# Side-chain changes in a minibinder against a HIT family protein

Target, a HIT family protein: MTQEDTIFSKIIRKEIPSYKVYEDELVYAFLDISQVTKGHTLVVPKQATTNILTADSETASAVFARVPKIARAIQEAFPDVKGMNVLSNAEEIASQSVFHWHVHLIPRYHKNNDGFGLKWEEHGSDYSASELADIAQTINQTIK

Starting minibinder, 69 residues: RPMTAYEEFYELYLLAARAFEEGDAAGVDRHFEEFLEVGERAVPRSPRNRRNFRRFARLFERLLREMRR

Predicted complex (target, then binder):
């Protein structure tokens, strides 16, 4: 399939509109229309890849080189910003809805009252020290 | 890969928003009707499609209210 096989590809090619925040040769950033919080922005590579699990190092470097300055620009544009969540979801099980890699920048304005939050349950007590060492070693052995 | 229902809803909303900015009321109505048609096919197939349809329906409702002012 060609570059036009996702909605973000169409946005990058200007075939459908977006609220552009930033653009250069490698990266496009635009508002997420859901606006989970004011200024909620997506940063995407112009070279399509499905998610962080499929991104090569060149594409990942391009995206992450731009993420900090875009995040700071949001903070400067809206002085009430108190923090930022930066996240990228990979696969349906992790809530990926568009299969074109994107990084969310979600500005935070209110402790516990933005309508956004991370929910998790801690399971660290299920693991002994030796089990954690084994988990870390297993992961390390697969890094190339 | 074919577009998901989420992507179809998203595209149709963005096209409707552009039609609104251009003063094209007929275009807004066309994209809204297409949105309803996609929803009719997609909503029965999964709870995720139903949730996403409702989210985009709220965005369309706001757009339609603004058009009628």
């Amino acid at each position: 399939m060609t570059q036009e096989d996702t909605i973000f590809s169409k946005i990058i090619r200007k075939e459908i509109p977006s609220y552009k925040v930033y653009e250069d040769e490698l990266v496009y950033a635009f508002l997420d229309i859901s606006q989970v919080t004011k200024g909620h922005t997506l940063v995407v590579p112009k070279q399509a890849t499905t998610n962080i699990l499929t991104a090569d190092s060149e594409t990942a470097s391009a995206v992450f080189a731009r993420v900090p300055k875009i995040a700071r620009a949001i903070q400067e544009a809206f002085p009430d910003v108190k923090g930022m969540n930066v996240l990228s979801n990979a696969e349906e099980i992790a809530s990926q809805s568009v299969f074109h890699w994107h990084v969310h920048l979600i500005p935070r304005y209110h402790k516990n009252n933005d309508g956004f939050g991370l929910k998790w349950e801690e399971h660290g007590s299920d693991y002994s020290a030796s089990e954690l060492a084994d988990i870390a070693q297993t992961i390390n052995q697969t890094i190339k | 890969r074919p577009m998901t229902a989420y992507e179809e809803f998203y595209e149709l909303y963005l096209l409707a928003a552009r039609a609104f900015e251009e003063g094209d009321a007929a275009g807004v109505d066309r994209h809204f009707e297409e949105f309803l048609e996609v929803g009719e096919r997609a909503v029965p197939r999964s709870p995720r499609n139903r949730r996403n349809f409702r989210r985009f329906a709220r965005l369309f409702e706001r757009l339609l209210r603004e058009m009628r002012r």

The site on the target was largely hydrophobic and made mostly of loops, including Ile16, Pro17, Ile33, Ser97 and Val98, together with a helix bearing Ile7 and Lys10. The starting binder met it mainly through helix 1, with Phe56 and Leu59 of helix 3 also resting on target Ile33. All structures and shifts in affinity came from computation, not experiment. Each trial was built on and compared with the baseline, the best design up to that point.

Trial 1. Changing both Tyr6 and Glu7 to Phe in helix 1 decreased predicted affinity sharply. Binder Tyr6 had rested on target Ser97 and Val98, while Glu7 had hydrogen-bonded to the backbone of target Ile7. The variant could not be placed reliably on the target, so its contacts were unknown. Phenylalanine's side chain cannot form that hydrogen bond, which offered a possible explanation.

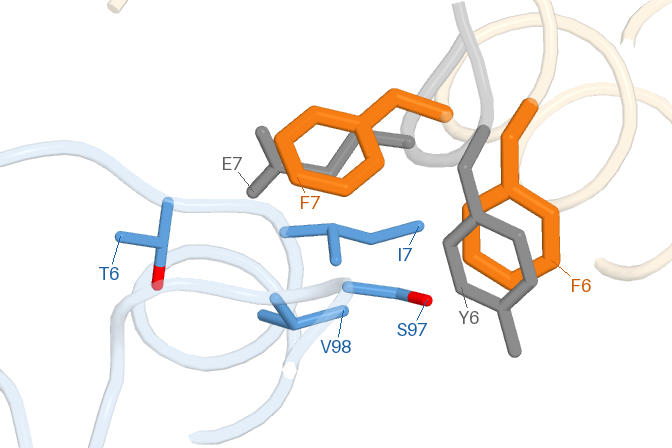
Binder Tyr6 to Phe and Glu7 to Phe, with old side chains in gray, new ones in orange and target Thr6, Ile7, Ser97 and Val98 in blue. The close-ups each come from a single predicted structure, whose polar contacts are dashed; a bond that most other predictions lack is treated as absent in the text.

Trial 2. Tyr13 to Phe in helix 1 and Phe32 to Tyr in helix 2 left predicted affinity about the same. Either ring at binder position 13 lay against target Ile33, suggesting that the hydroxyl mattered little, and position 32 made no lasting contact. Binder Arg48 gained a hydrogen bond to target Ser97 without evident benefit. The starting design remained the baseline.

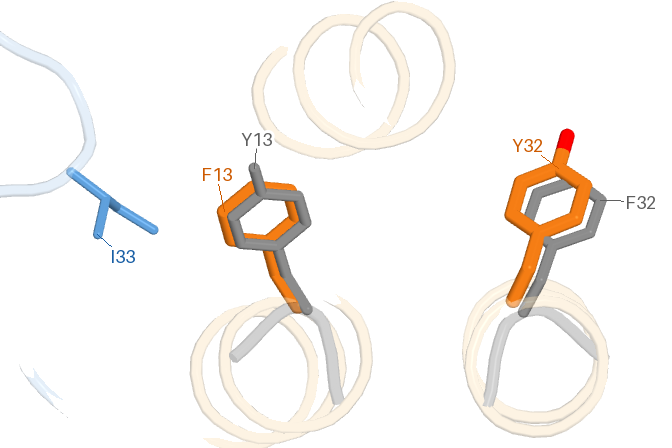
Binder Tyr13 to Phe and Phe32 to Tyr, with target Ile33.

Trial 3. With Glu11 to Ala and Tyr13 to Phe, both in helix 1, predicted affinity increased. Binder Glu11 had formed a salt bridge with target Lys10 but also lay against the hydrophobic target residues Ile7 and Ile16, which alanine only grazed. Phe13 stayed on target Ile33, and binder Leu14 replaced Leu15 against target Ile16. Removing a charge from a nonpolar patch may have outweighed the lost salt bridge. Both changes entered the baseline.

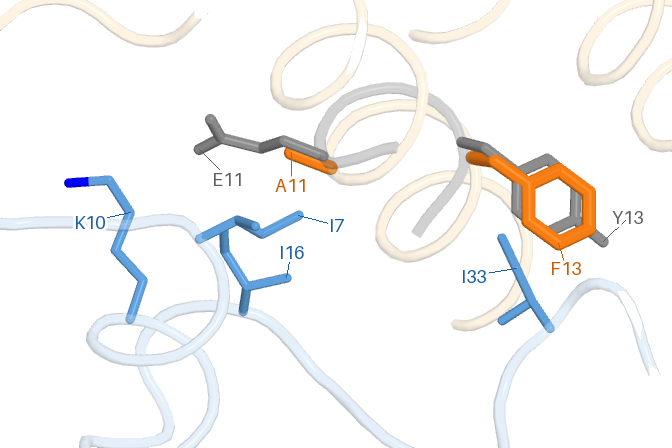
Binder Glu11 to Ala and Tyr13 to Phe, with target Ile7, Lys10, Ile16 and Ile33.

Trial 4. Tyr6 to Phe, paired with Phe56 to Tyr in helix 3, decreased predicted affinity and was not kept. Binder position 6 still met target Ser97 and Val98. However, binder positions 56 and 59 both lost their hold on target Ile33, although Leu14 gained contact with it. The added hydroxyl at position 56 may have suited this hydrophobic spot poorly.

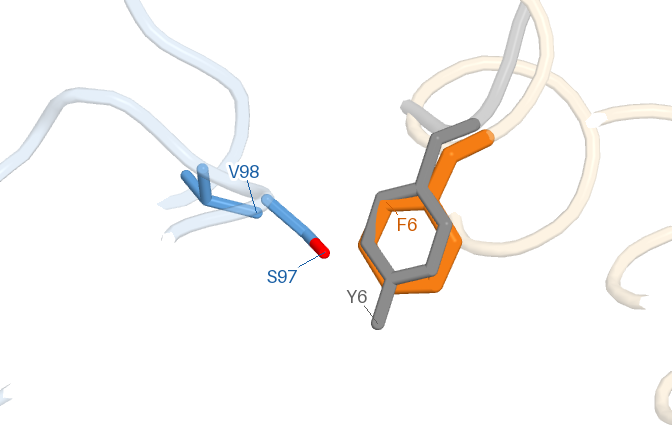
Binder Tyr6 to Phe, with target Ser97 and Val98.

Trial 5. Tyr10 to Arg in helix 1 and Leu59 to Arg in helix 3 produced a large decrease in predicted affinity, and the baseline stood. Binder Arg10 still reached target Ile7 and Phe8 but not Ile33. Arg59 hydrogen-bonded to the backbone of target Ile33 in place of leucine's nonpolar contact. Bringing charges onto this surface probably cost more than the new bond returned.

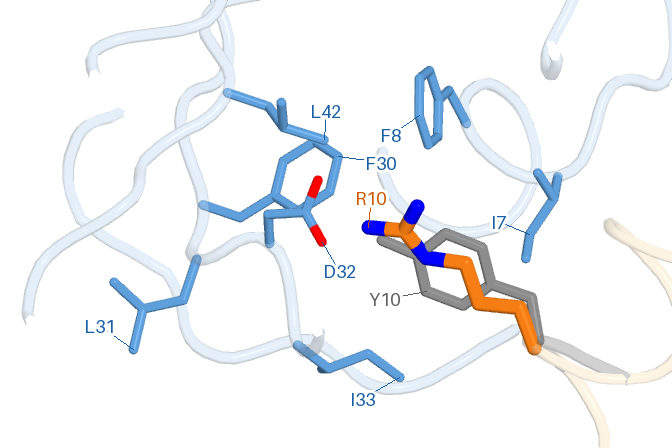
Binder Tyr10 to Arg, with target residues including Ile7, Phe8 and Ile33.

Trial 6. When Tyr6 to Phe was combined with Leu15 to Phe in helix 1, predicted affinity increased. Binder Leu15 had only brushed target Pro17, whereas the larger ring covered both Ile16 and Pro17. Phe6 preserved the contacts with target Ser97 and Val98, and binder Met3 left target Lys10. The added nonpolar packing at position 15 was the likelier source of the gain, though it was not tested alone. Both changes were carried forward.

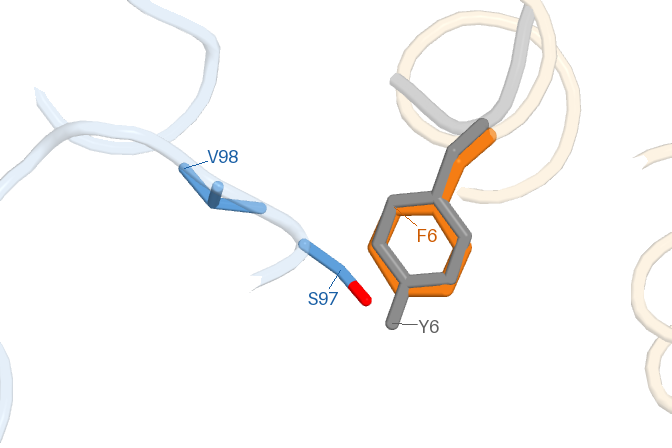
Binder Tyr6 to Phe beside target Ser97 and Val98.

Trial 7. Tyr10 to Thr and Leu14 to Phe, both in helix 1, made no appreciable difference to predicted affinity. Threonine kept contact with target Ile7 but gave up Phe8 and Ile33. Binder Phe14 extended beyond target Ile16 and Pro17 to Ile11, Ser18, Tyr19 and Ile33. This broader contact brought no net gain, and neither change was retained.

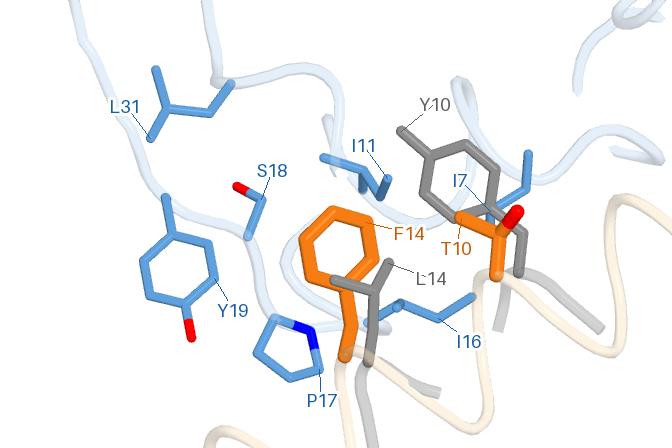
Binder Tyr10 to Thr and Leu14 to Phe, with target residues including Ile7, Ile11, Ile16, Pro17 and Tyr19.

Trial 8. After Glu21 to Lys in helix 1 and Arg55 to Met in helix 3, predicted affinity decreased. In the baseline, binder Glu21 formed a hydrogen bond with target Tyr19, which lysine did not maintain. Met55 reached target Ser34, where arginine had made no stable contact. Losing a good acceptor for the tyrosine hydroxyl plausibly outweighed that addition, and the pair was dropped.

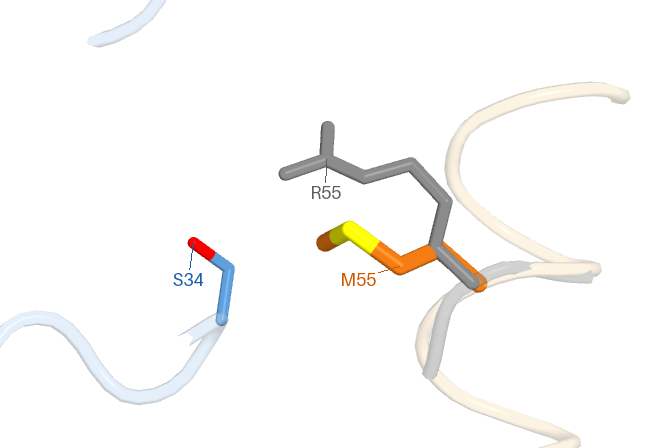
Binder Arg55 to Met, with target Ser34.

Trial 9. The helix 1 changes Phe13 to Tyr and Phe20 to Leu left predicted affinity essentially unchanged, and the baseline held. Binder position 13 again met target Ile33 with or without a hydroxyl. Neither side chain at position 20 engaged the target consistently.

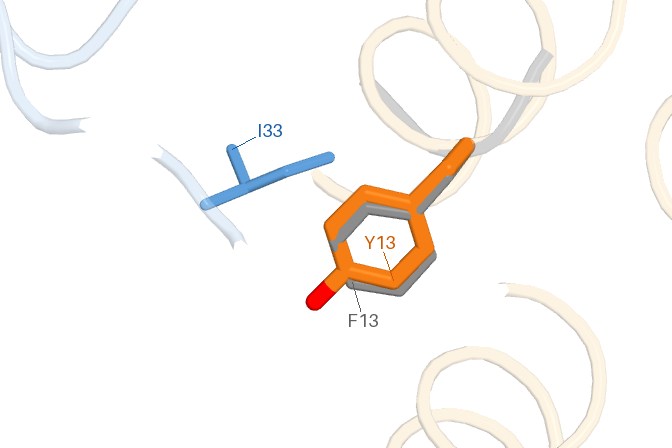
Binder Phe13 to Tyr, with target Ile33.

Trial 10. Arg48 to Asn and Phe56 to Met, both in helix 3, decreased predicted affinity and were discarded. Binder Arg48 formed a salt bridge with target Glu92 in the baseline, which the short, neutral asparagine could not replace. Met56 stayed against target Ile33, while binder Ala11 gained contact with target Ile16 and binder Tyr10 left target Phe8. The lost charge, the lost ring or both could have been responsible.

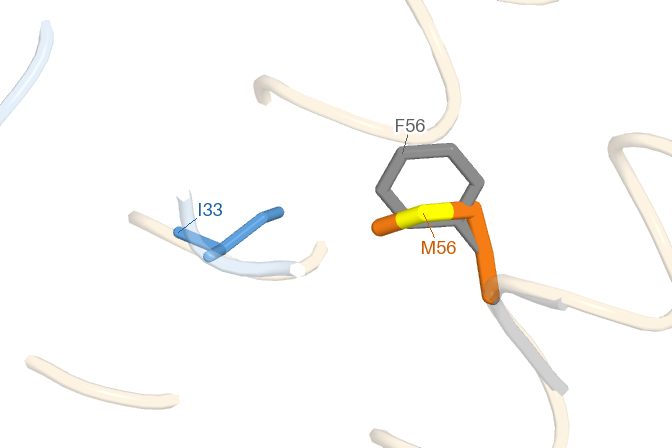
Binder Phe56 to Met, with target Ile33.

Trial 11. Reverting Ala11 to Glu and Phe13 to Tyr brought a decrease in predicted affinity, so the baseline was unchanged. Binder Glu11 settled against target Ile16, and binder Leu14 lost its contact there. Tyr13 still met target Ile33. Because the exchange at position 13 had appeared neutral in trials 2 and 9, the result pointed to glutamate as a poor neighbor for target Ile16.

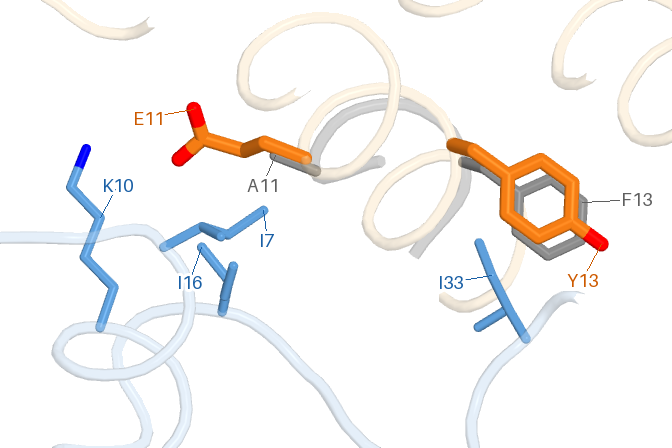
Binder Ala11 to Glu and Phe13 to Tyr, with target Ile7, Lys10, Ile16 and Ile33.

Trial 12. With Arg1 to Met in the N-terminal loop and Arg48 to Lys, predicted affinity held about level. Binder position 1 traded a salt bridge with target Glu4 for contact with the target's own Met1. Binder Lys48 preserved the salt bridge with target Glu92, suggesting that either long, positive side chain could serve. Neither change was adopted.

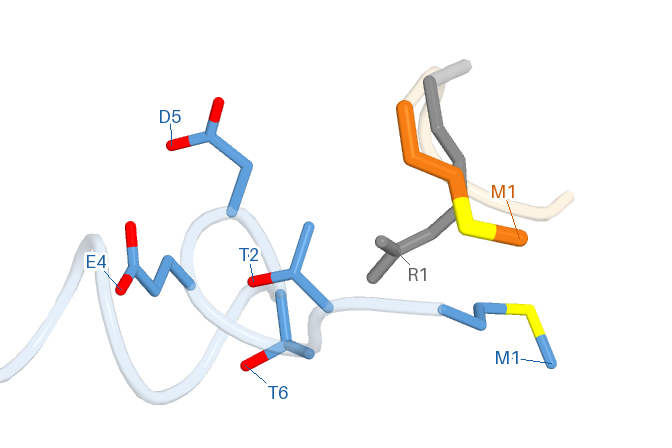
Binder Arg1 to Met, with target Met1, Thr2, Glu4, Asp5 and Thr6.

Trial 13. Arg1 to Lys together with Phe15 to Lys decreased predicted affinity, and the baseline remained. Binder Lys1 lost the salt bridge with target Glu4, and Lys15 only skimmed target Ile16 and Pro17. Since that bridge had seemed dispensable in trial 12, the exchange of a well-packed ring for a charged chain was the more probable cause.

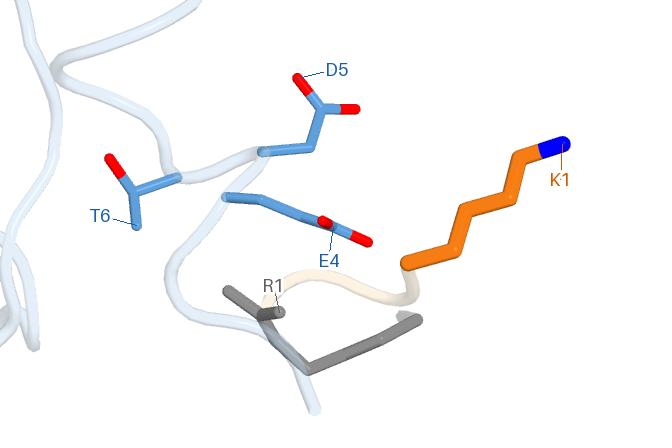
Binder Arg1 to Lys, with target Glu4, Asp5 and Thr6.

Trial 14. Phe13 to Tyr and Ala17 to Val, in helix 1, led to a steep decrease in predicted affinity and were not kept. Binder Tyr13 now made only faint contact with target Ile33, and valine, like alanine, scarcely reached target Tyr19. These small shifts did not explain so large a loss. Valine is bulkier than alanine and less favorable in helices, so it may have disturbed the local fit.

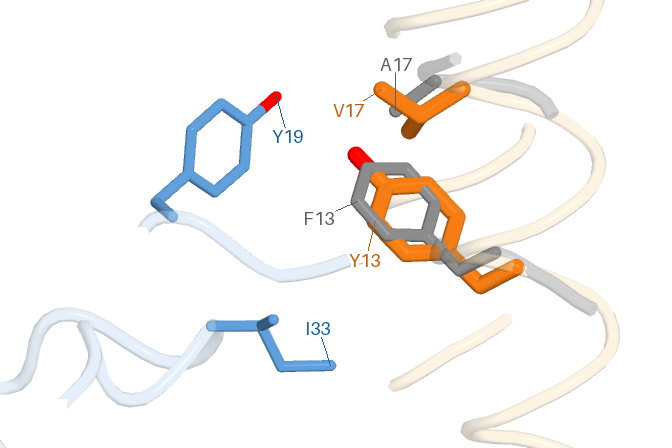
Binder Phe13 to Tyr and Ala17 to Val, with target Tyr19 and Ile33.

Trial 15. Arg1 to Lys and Arg55 to Asn had little effect on predicted affinity, leaving the baseline in place. The salt bridge with target Glu4 was again lost, and binder position 55 had no persistent contact before or after. This tolerance supported the view that the losses in trials 8 and 13 arose at binder positions 21 and 15, respectively.

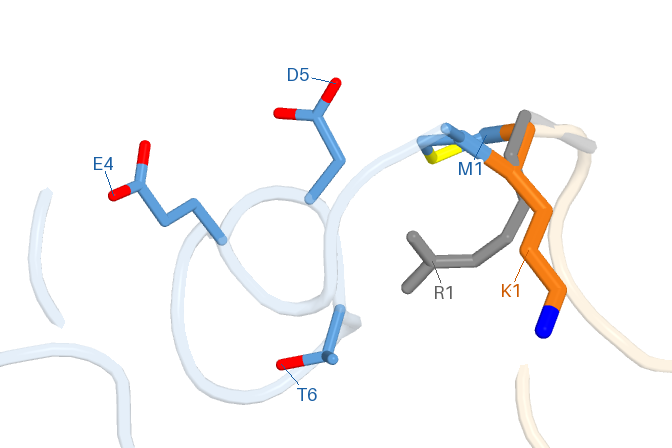
Binder Arg1 to Lys, with target Met1, Glu4, Asp5 and Thr6.

Trial 16. On changing Ala11 to Phe and Arg48 to His, predicted affinity decreased greatly. Binder Phe11 pressed against target Ile16, while histidine, shorter than arginine and mostly uncharged, lost the salt bridge with target Glu92. That loss echoed trial 10, although a bulky ring at position 11 may also have crowded the interface. Both changes were dropped.

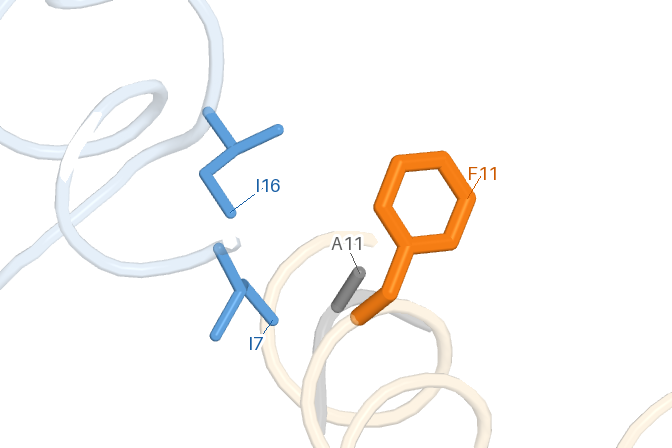
Binder Ala11 to Phe, with target Ile7 and Ile16.

Trial 17. Phe6 to Trp with Phe13 to Ala gave a large decrease in predicted affinity, and the baseline stood. Tryptophan remained on target Ser97 and Val98, but alanine hardly reached target Ile33. Binder Glu7 also lost its hydrogen bond to the backbone of target Ile7, and binder Tyr10 left target Phe8. Enlarging one ring while removing another may have changed how helix 1 was seated.

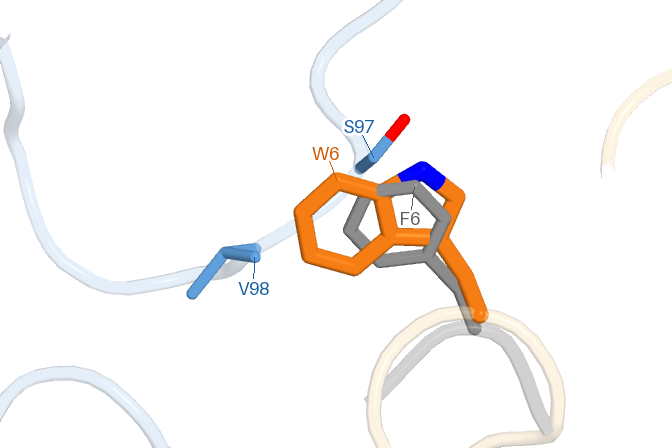
Binder Phe6 to Trp, with target Ser97 and Val98.

Trial 18. Tyr10 to Ala and Phe32 to Tyr increased predicted affinity, and both joined the baseline. Binder Tyr10 had lain against target Ile7, Phe8 and Ile33, whereas alanine only grazed Ile7. Binder position 32 still made no lasting contact, so the contacts did not account for the gain. Phe32 to Tyr had been part of a neutral pair in trial 2, hinting that the smaller residue at position 10 helped, perhaps by letting the helix settle more easily.

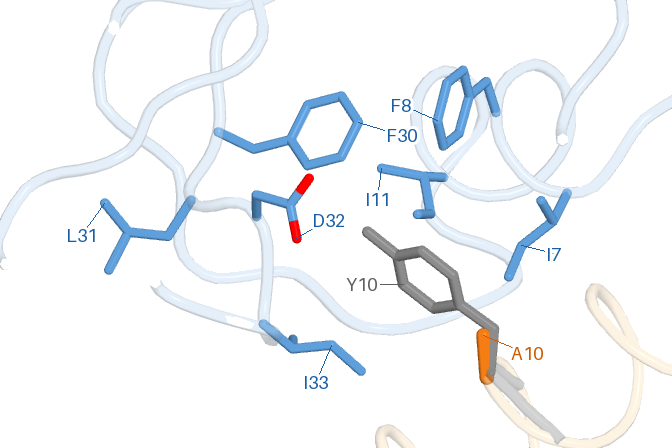
Binder Tyr10 to Ala, with target residues including Ile7, Phe8 and Ile33.

The design from trial 18 was the best overall, with a confidently modelled interface and a predicted affinity far above that of the starting design. It carried Tyr6 to Phe, Tyr10 to Ala, Glu11 to Ala, Tyr13 to Phe, Leu15 to Phe and Phe32 to Tyr.

Final sequence: RPMTAFEEFAALFLFAARAFEEGDAAGVDRHYEEFLEVGERAVPRSPRNRRNFRRFARLFERLLREMRR

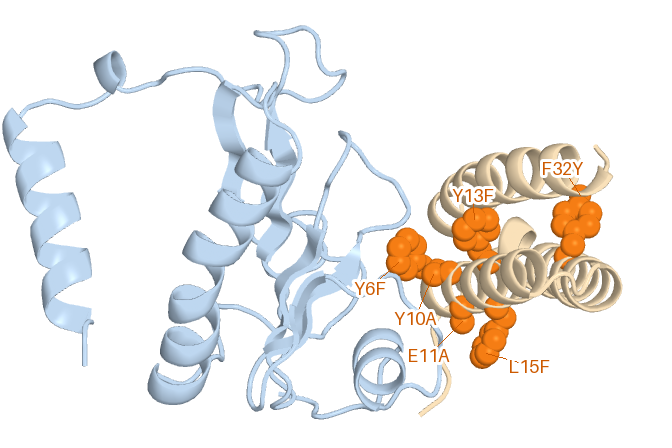
The final complex, with the target in pale blue, the binder in pale orange and side chains that differ from the start as orange spheres.

For this target, the predictions favored a hydrophobic binder face supported by a few polar contacts. Binder Phe13, Leu14, Phe56 and Leu59 gathered around target Ile33; binder Leu14, Phe15 and Arg18 covered the target's Ile16–Pro17 stretch; and binder Phe6 lay on target Ser97 and Val98. Phenylalanine appeared preferable at position 15, and either phenylalanine or tyrosine served at 13. The better designs also kept binder Glu7 bonded to the backbone of target Ile7, binder Glu21 bonded to target Tyr19, and a long, positive side chain at position 48 paired with target Glu92. Alanine was favored at binder positions 10, 11 and 17, where larger residues brought no advantage, while positions 1, 20 and 55 appeared tolerant.

The predictions argued against charged side chains at binder positions 10, 11, 15 and 59, added bulk at 6, 11 and 17, removal of the ring at 13, replacement of Phe56, and loss of the polar contacts at 7, 21 and 48. Because every trial paired two changes, each of these preferences remained an inference.